How can a small helical protein grip a surface where exposed aromatic rings, charged side chains and open backbone groups lie side by side? Rings favor nonpolar cover, while polar groups need partners to replace the water they lose. That is the problem posed by this site on a RelE/ParE family toxin from Turicimonas.

The target: MCYKVTISKKARDDLVKLTTYLAVDCAVPITAERQRNRILEGIESLKQFPYRCKCFLTKEKFQGIEFRTLILDPWQVIFVIDEKSKTVDIVRILSSRMDLPSHLQKQFSLRP

The starting 69-residue minibinder: MKELIKEQIEILEKNPDKVKAISKIFREVLKDFPKARKLFNDQPKERYDEDREDLIRAFKELLEFAENQ

In silico complex, binder last:
């Protein structure tokens, strides 16, 4: 059995920002495309065995919503599983060293 | 192999203290399912030693995968 995978607006924006920064600001368009494809392949893999990914936060903090993390260093993909609809919803695509929005902004800024 | 998987699920549902032992069995069972093993190997494995519910879900999904082959 396979889960249906959906990508939220915010996660699509995360991916566009990541790839645009690498391709344009860092002038490494081949690297940007490889990272985009690698992330999308990882997301596709969540159609099977998504519970292999650990919960990001405790279940009860979000009224029974379990946020899980697919680790794709240097990135992590944050998602939720809706078991009733057999759907994996991709919420965010962030740096693996995430500990706040400001650190994520600095990391994506990767100044020369 | 399917009967072994069903047995492990029943044991886990009844015995929260056996998660660590049964996670070792899960790793052995995965050897017979190379596609599933590849996916499980892409994430850190040690989390299954501590999370009974995730191990149960993993076995159930593997059982369904095996039944649809």
């Amino acid at each position: 059995m396979c889960y249906k995978v959906t990508i939220s607006k915010k996660a699509r924006d995360d991916l566009v920002k990541l790839t645009t920064y690498l391709a344009v600001d860092c002038a490494v368009p081949i690297t940007a495309e490889r990272q985009r494809n690698r992330i999308l392949e990882g997301i596709e893999s969540l159609k099977q065995f998504p519970y292999r990914c650990k919960c990001f936060l405790t279940k009860e903090k979000f009224q029974g919503i379990e946020f899980r993390t697919l680790i794709l260093d240097p990135w992590q993909v944050i998602f939720v599983i809706d078991e009733k609809s057999k759907t994996v919803d991709i919420v965010r695509i962030l740096s693996s060293r995430m500990d706040l929005p400001s650190h994520l902004q600095k990391q994506f800024s990767l100044r020369p | 192999m399917k009967e072994l998987i069903k047995e492990q699920i029943e044991i886990l549902e009844k015995n929260p203290d056996k998660v660590k032992a049964i996670s070792k069995i899960f790793r052995e069972v995965l050897k017979d399912f190379p596609k599933a093993r590849k996916l499980f190997n892409d994430q850190p494995k040690e989390r299954y030693d501590e999370d009974r519910e995730d191990l149960i879900r993993a076995f159930k999904e593997l059982l369904e995968f095996a039944e649809n082959q």

All structures and binding effects here are inferred by computation, not observed in experiments. Each round swaps binder residues in the current lead, the best design so far, and is judged against it.

Q: What does K45->F + F65->Y do? The binder's loop residue K45 has no steady target contact, while its F65, in helix 4, rests against target F49.

A: Predicted affinity is higher, and this becomes the current lead. F45 makes no steady contact either, and Y65 stays against F49. Binder R47 gains hydrogen bonds to the backbone of target Y51 and R52, and binder Y48 to that of Y51. The loop may settle differently, but neither swap can be credited alone.

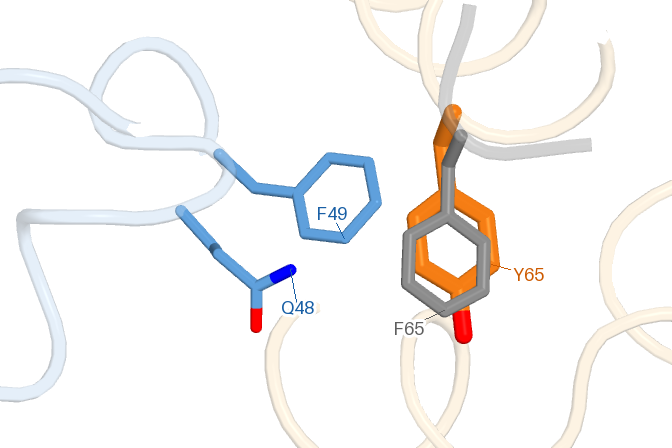
F65->Y near target Q48 and F49, with the old side chain gray, the new one orange and target residues blue. In every panel, a dashed line is a polar contact in that particular model; the text goes by what most predictions agree on, which may be fewer bonds.

Q: How does R57->H fare? This helix 4 arginine lies against target Y51 and forms a salt bridge with target E66, close to the like-charged R68.

A: The variant is much less likely to bind, by the model. Histidine keeps only the Y51 contact. Losing arginine's reach and charge may matter in this particular arrangement.

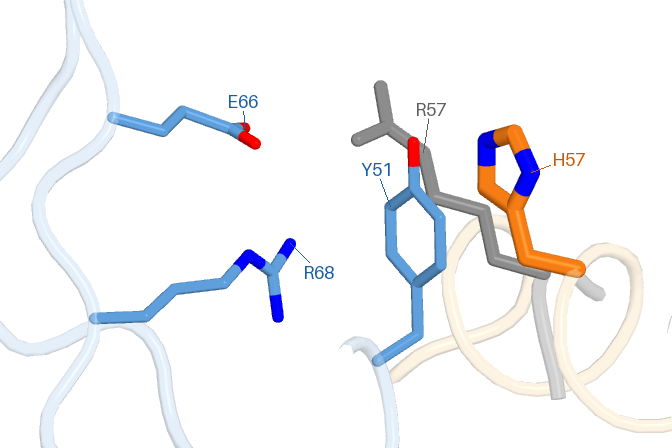
R57->H with target Y51, E66 and R68.

Q: What about R47->F? This loop arginine hydrogen-bonds to the backbone of target Y51 and R52, touches K54 and sits near R68.

A: It is predicted to be beneficial and is carried forward. F47 has no steady target contact, and the binder's L39 and Y48 lose their links to target F49 and Y51, respectively. However, target K54 gains a backbone hydrogen bond from binder E46 and a salt bridge with binder D51. Removing a positive charge from a positive neighborhood may outweigh the losses.

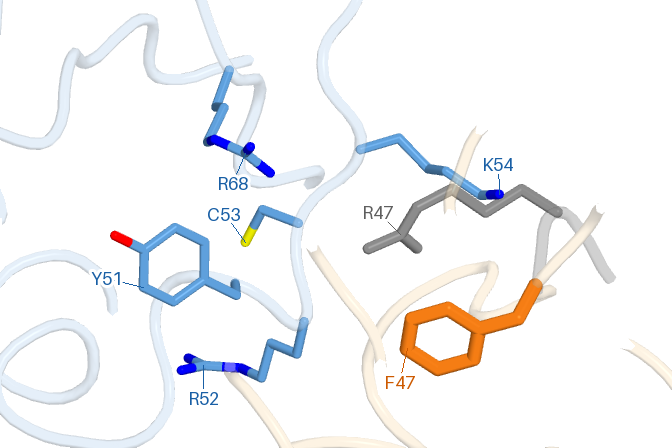
R47->F with target Y51, R52, C53, K54 and R68.

Q: What happens with L39->Q + Y48->H? L39, in helix 3, lies against target R52 and hydrogen-bonds to it through its backbone; loop residue Y48 only grazes target K54.

A: The pair is expected to hurt. Both new residues keep those contacts. Binder D42 gains a salt bridge with target R52 and binder E64 a hydrogen bond to the target's M1 backbone, while the E46 bond to K54 disappears. Glutamine may cover R52 less well, though the two swaps cannot be separated.

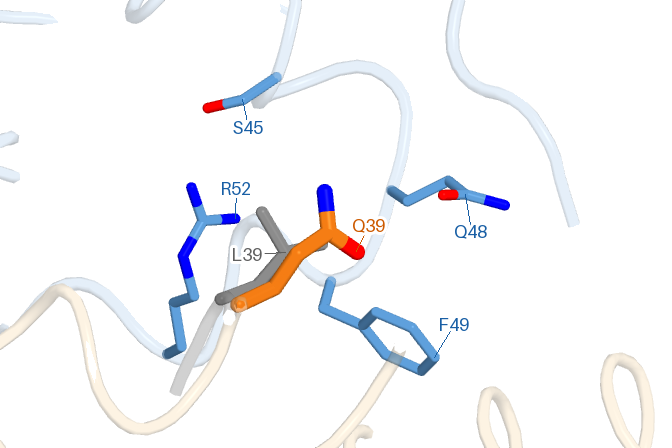
L39->Q with target S45, Q48, F49 and R52.

Q: Does A21->K matter? This helix 2 alanine has no steady contact with the target.

A: It is predicted to be neutral, so the current lead stands. Lysine makes no steady contact either, as expected away from the interface.

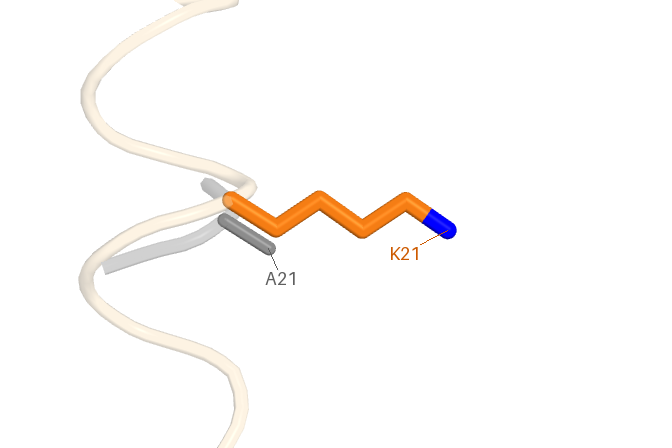
A21->K, with no target residue near enough to draw.

Q: What does L39->D do to the position beside target R52?

A: Predicted affinity is far lower, and the model finds no reliable placement for the binder. Although aspartate complements arginine's charge, this spot probably prefers leucine's nonpolar cover for the arginine's carbon chain.

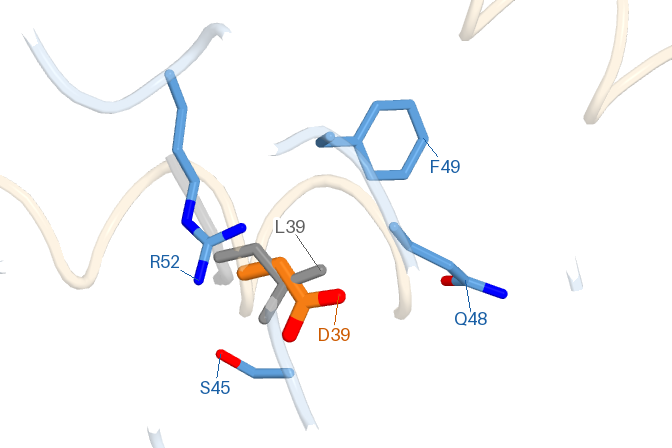
L39->D with target S45, Q48, F49 and R52.

Q: How about E61->L? This helix 4 glutamate touches target F49 and hydrogen-bonds to its backbone.

A: The swap is predicted to be strongly deleterious, leaving the binding geometry uncertain. Leucine could cover a ring, but its side chain cannot hydrogen-bond, so the backbone group probably loses a needed partner.

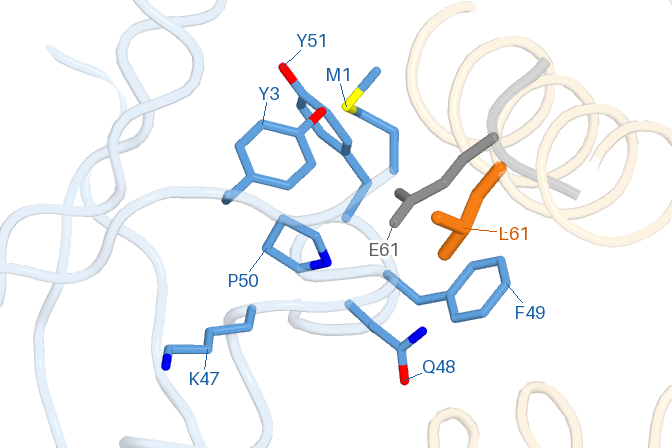
E61->L laid onto the earlier design's pose, with target M1, Y3, K47, Q48, F49, P50 and Y51.

Q: What follows from F40->L, where the helix 3 phenylalanine presses against target F49 and R52?

A: Binding becomes much less likely, by the model. Leucine touches the same residues, and binder D42 even gains a salt bridge with R52. A broad, flat ring probably fits against phenylalanine and arginine better than a smaller, branched chain.

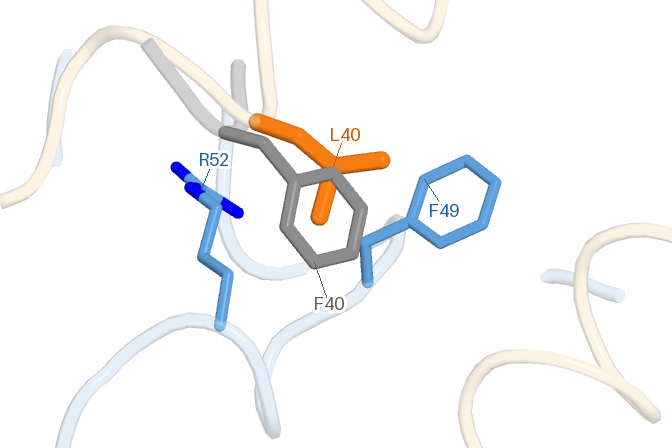
F40->L with target F49 and R52.

Q: And F40->M + D54->E? F40 meets target F49 and R52, while binder D54, in helix 4, forms a salt bridge with target R68 near the like-charged E66.

A: Together they are expected to hurt badly, and no trustworthy complex emerges. Losing the ring would fit the previous round, but the longer acid could also contribute.

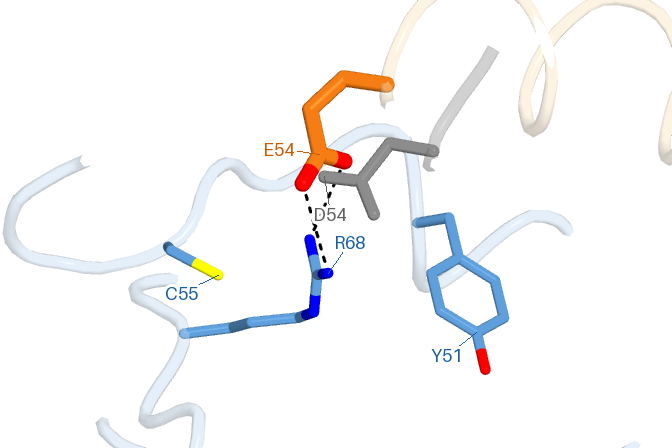
D54->E with target Y51, C55 and R68.

Q: What does D54->Y do to the aspartate that pairs with target R68?

A: Predicted affinity falls sharply. Tyrosine lies against target Y51 and R68 and hydrogen-bonds to E66, but the salt bridge is gone, as are the links from binder E46 and D51 to target K54. The new contacts apparently cannot replace a compact acid here.

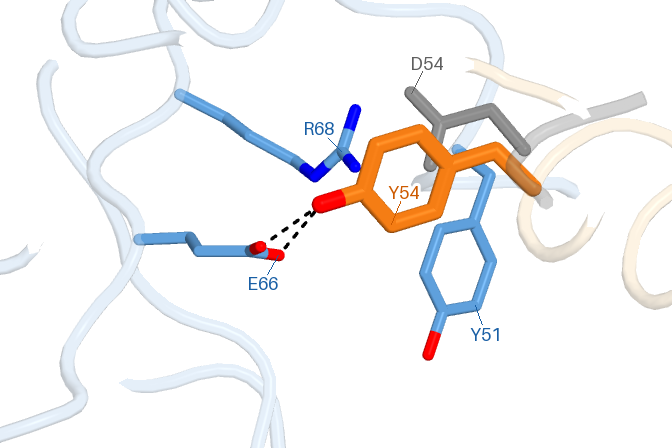
D54->Y with target Y51, E66 and R68.

Q: How does A58->R fare? This helix 4 alanine just brushes target F49.

A: It is predicted to be deleterious. Arginine contacts target Y51 and R52 and hydrogen-bonds to their backbone, but its bulk and positive charge may cost more than those bonds return.

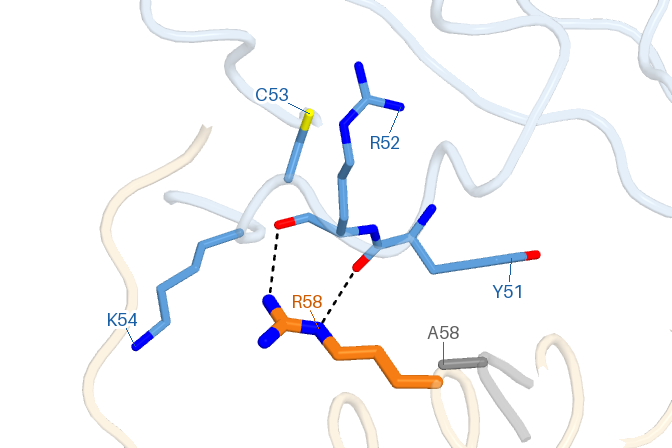
A58->R with target Y51, R52, C53 and K54.

Q: What about L39->Y, again at the leucine against target R52?

A: The model makes binding far less likely. Tyrosine keeps the R52 contacts and also reaches target S45, Q48 and F49, while binder D42 pairs with R52. These contacts do not explain the drop, though leucine's size and nonpolar character may simply fit better.

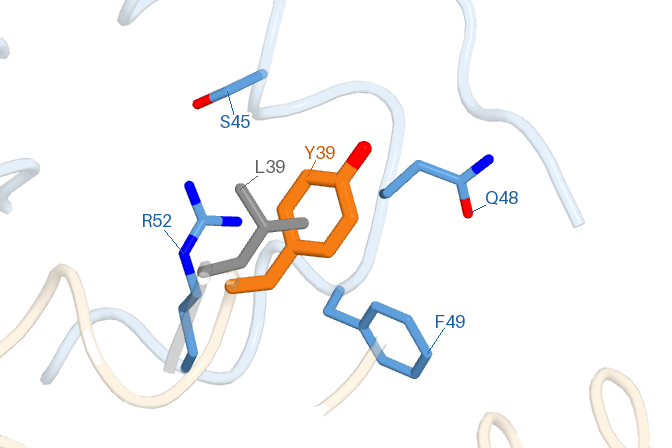
L39->Y with target S45, Q48, F49 and R52.

Q: What does A58->N do at the alanine that skims target F49?

A: Predicted affinity is much higher, and this becomes the current lead. Asparagine rests against target Y51 and hydrogen-bonds to its backbone. Arginine reached that backbone too, so the advantage probably lies in doing so with a short, uncharged side chain.

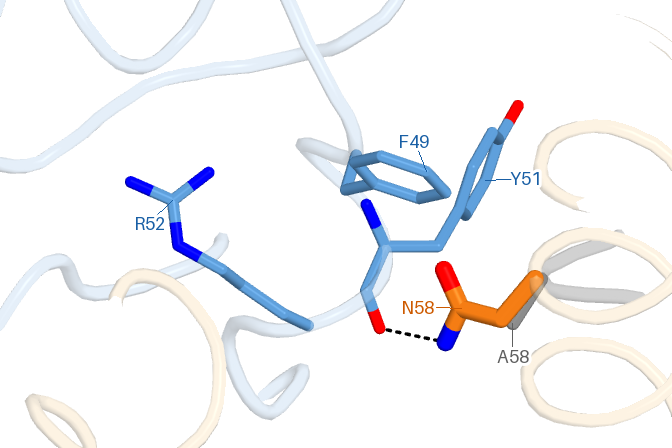
A58->N with target F49, Y51 and R52.

Q: Does F45->D matter, given that this loop phenylalanine has no steady target contact?

A: It is expected to hurt. Aspartate makes no steady contact either; binder D51 gains packing against target K54, while binder Q43 loses touch with target L70. An indirect effect on loop shape is possible, but the cause is unclear.

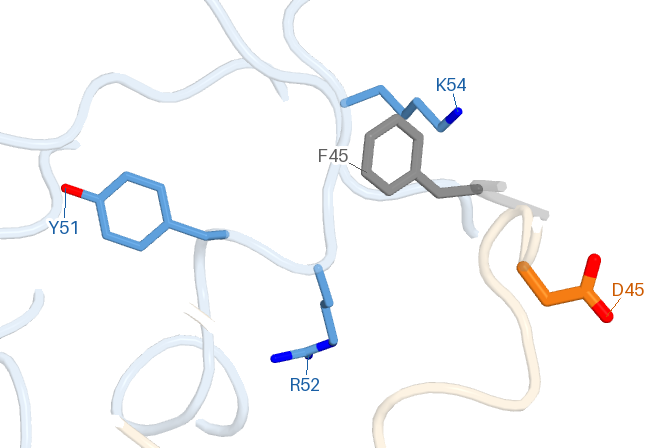
F45->D with target Y51, R52 and K54.

Q: What happens with Y65->K, where the helix 4 tyrosine sits against target F49?

A: The swap is predicted to be strongly deleterious, with no dependable docking arrangement. Phenylalanine and tyrosine both cover F49, which a flexible, charged lysine probably does poorly.

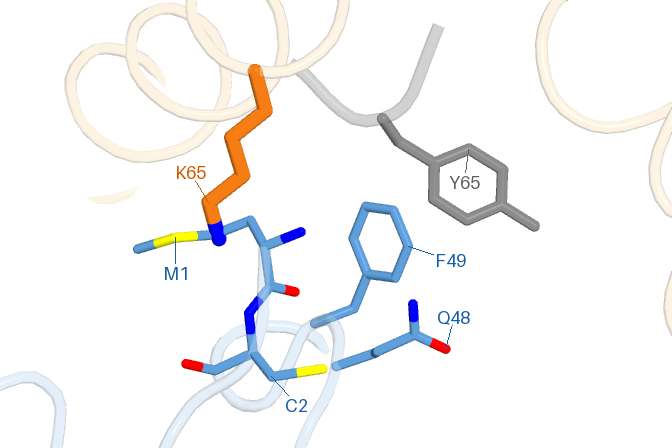
Y65->K laid onto the earlier design's pose, with target M1, C2, Q48 and F49.

Q: How does R57->H fare in the current lead? Binder R57 now touches target Y51 and E83, forming a salt bridge with E83.

A: This time it is predicted to be neutral, and arginine stays. Histidine touches both residues without the salt bridge, and binder Y65 loses contact with target F49. Since the same swap was very costly in round 2, its effect depends on context, perhaps because N58 now helps hold Y51.

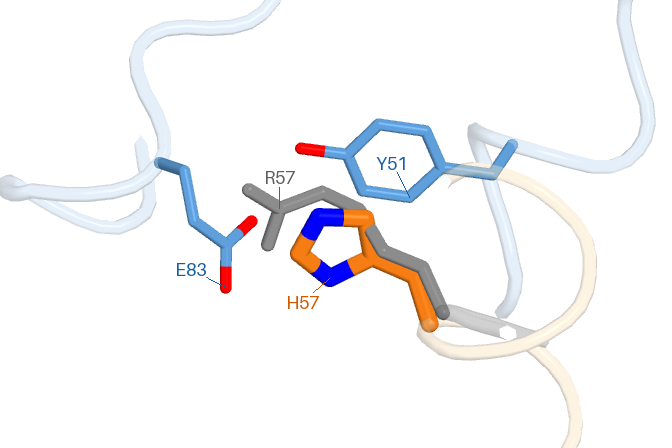
R57->H with target Y51 and E83.

The best design overall comes from round 13 and carries K45->F + R47->F + A58->N + F65->Y. Its modelled interface is confident, and it is predicted to be far more likely to bind than the start.

Its sequence: MKELIKEQIEILEKNPDKVKAISKIFREVLKDFPKARKLFNDQPFEFYDEDREDLIRNFKELLEYAENQ

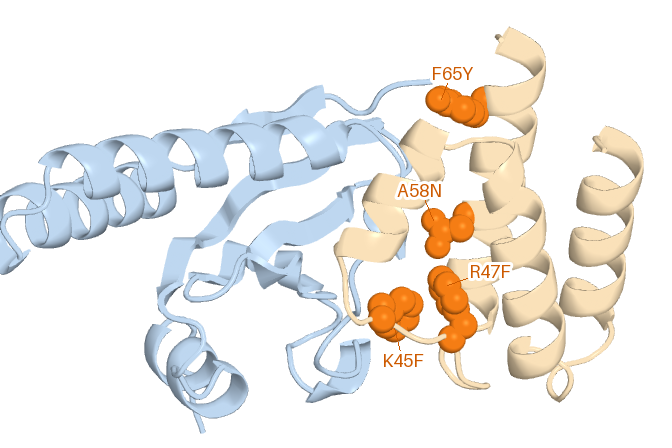
The final complex, with the target pale blue, the binder pale orange and side chains that differ from the start as orange spheres.

The predictions favor covering target F49 with aromatic side chains at binder positions 40 and 65, flanked by A36 and L62, and placing leucine at 39 against target R52. They favor polar partners for the target's backbone: binder E61 for F49 and a short, neutral N58 for Y51. Binder Q43 bonds to the backbone of target I71, though it was never varied. Acids suit the positive patch, with binder D54 facing target R68 and binder D51 facing target K54.

The predictions argue against arginine at binder positions 47 and 58, aspartate at 39 or 45, tyrosine at 39 or 54, leucine at 40 or 61, and lysine at 65. Extra contacts alone are a poor guide, since the favored side chains appear to match their surroundings in size, shape and charge.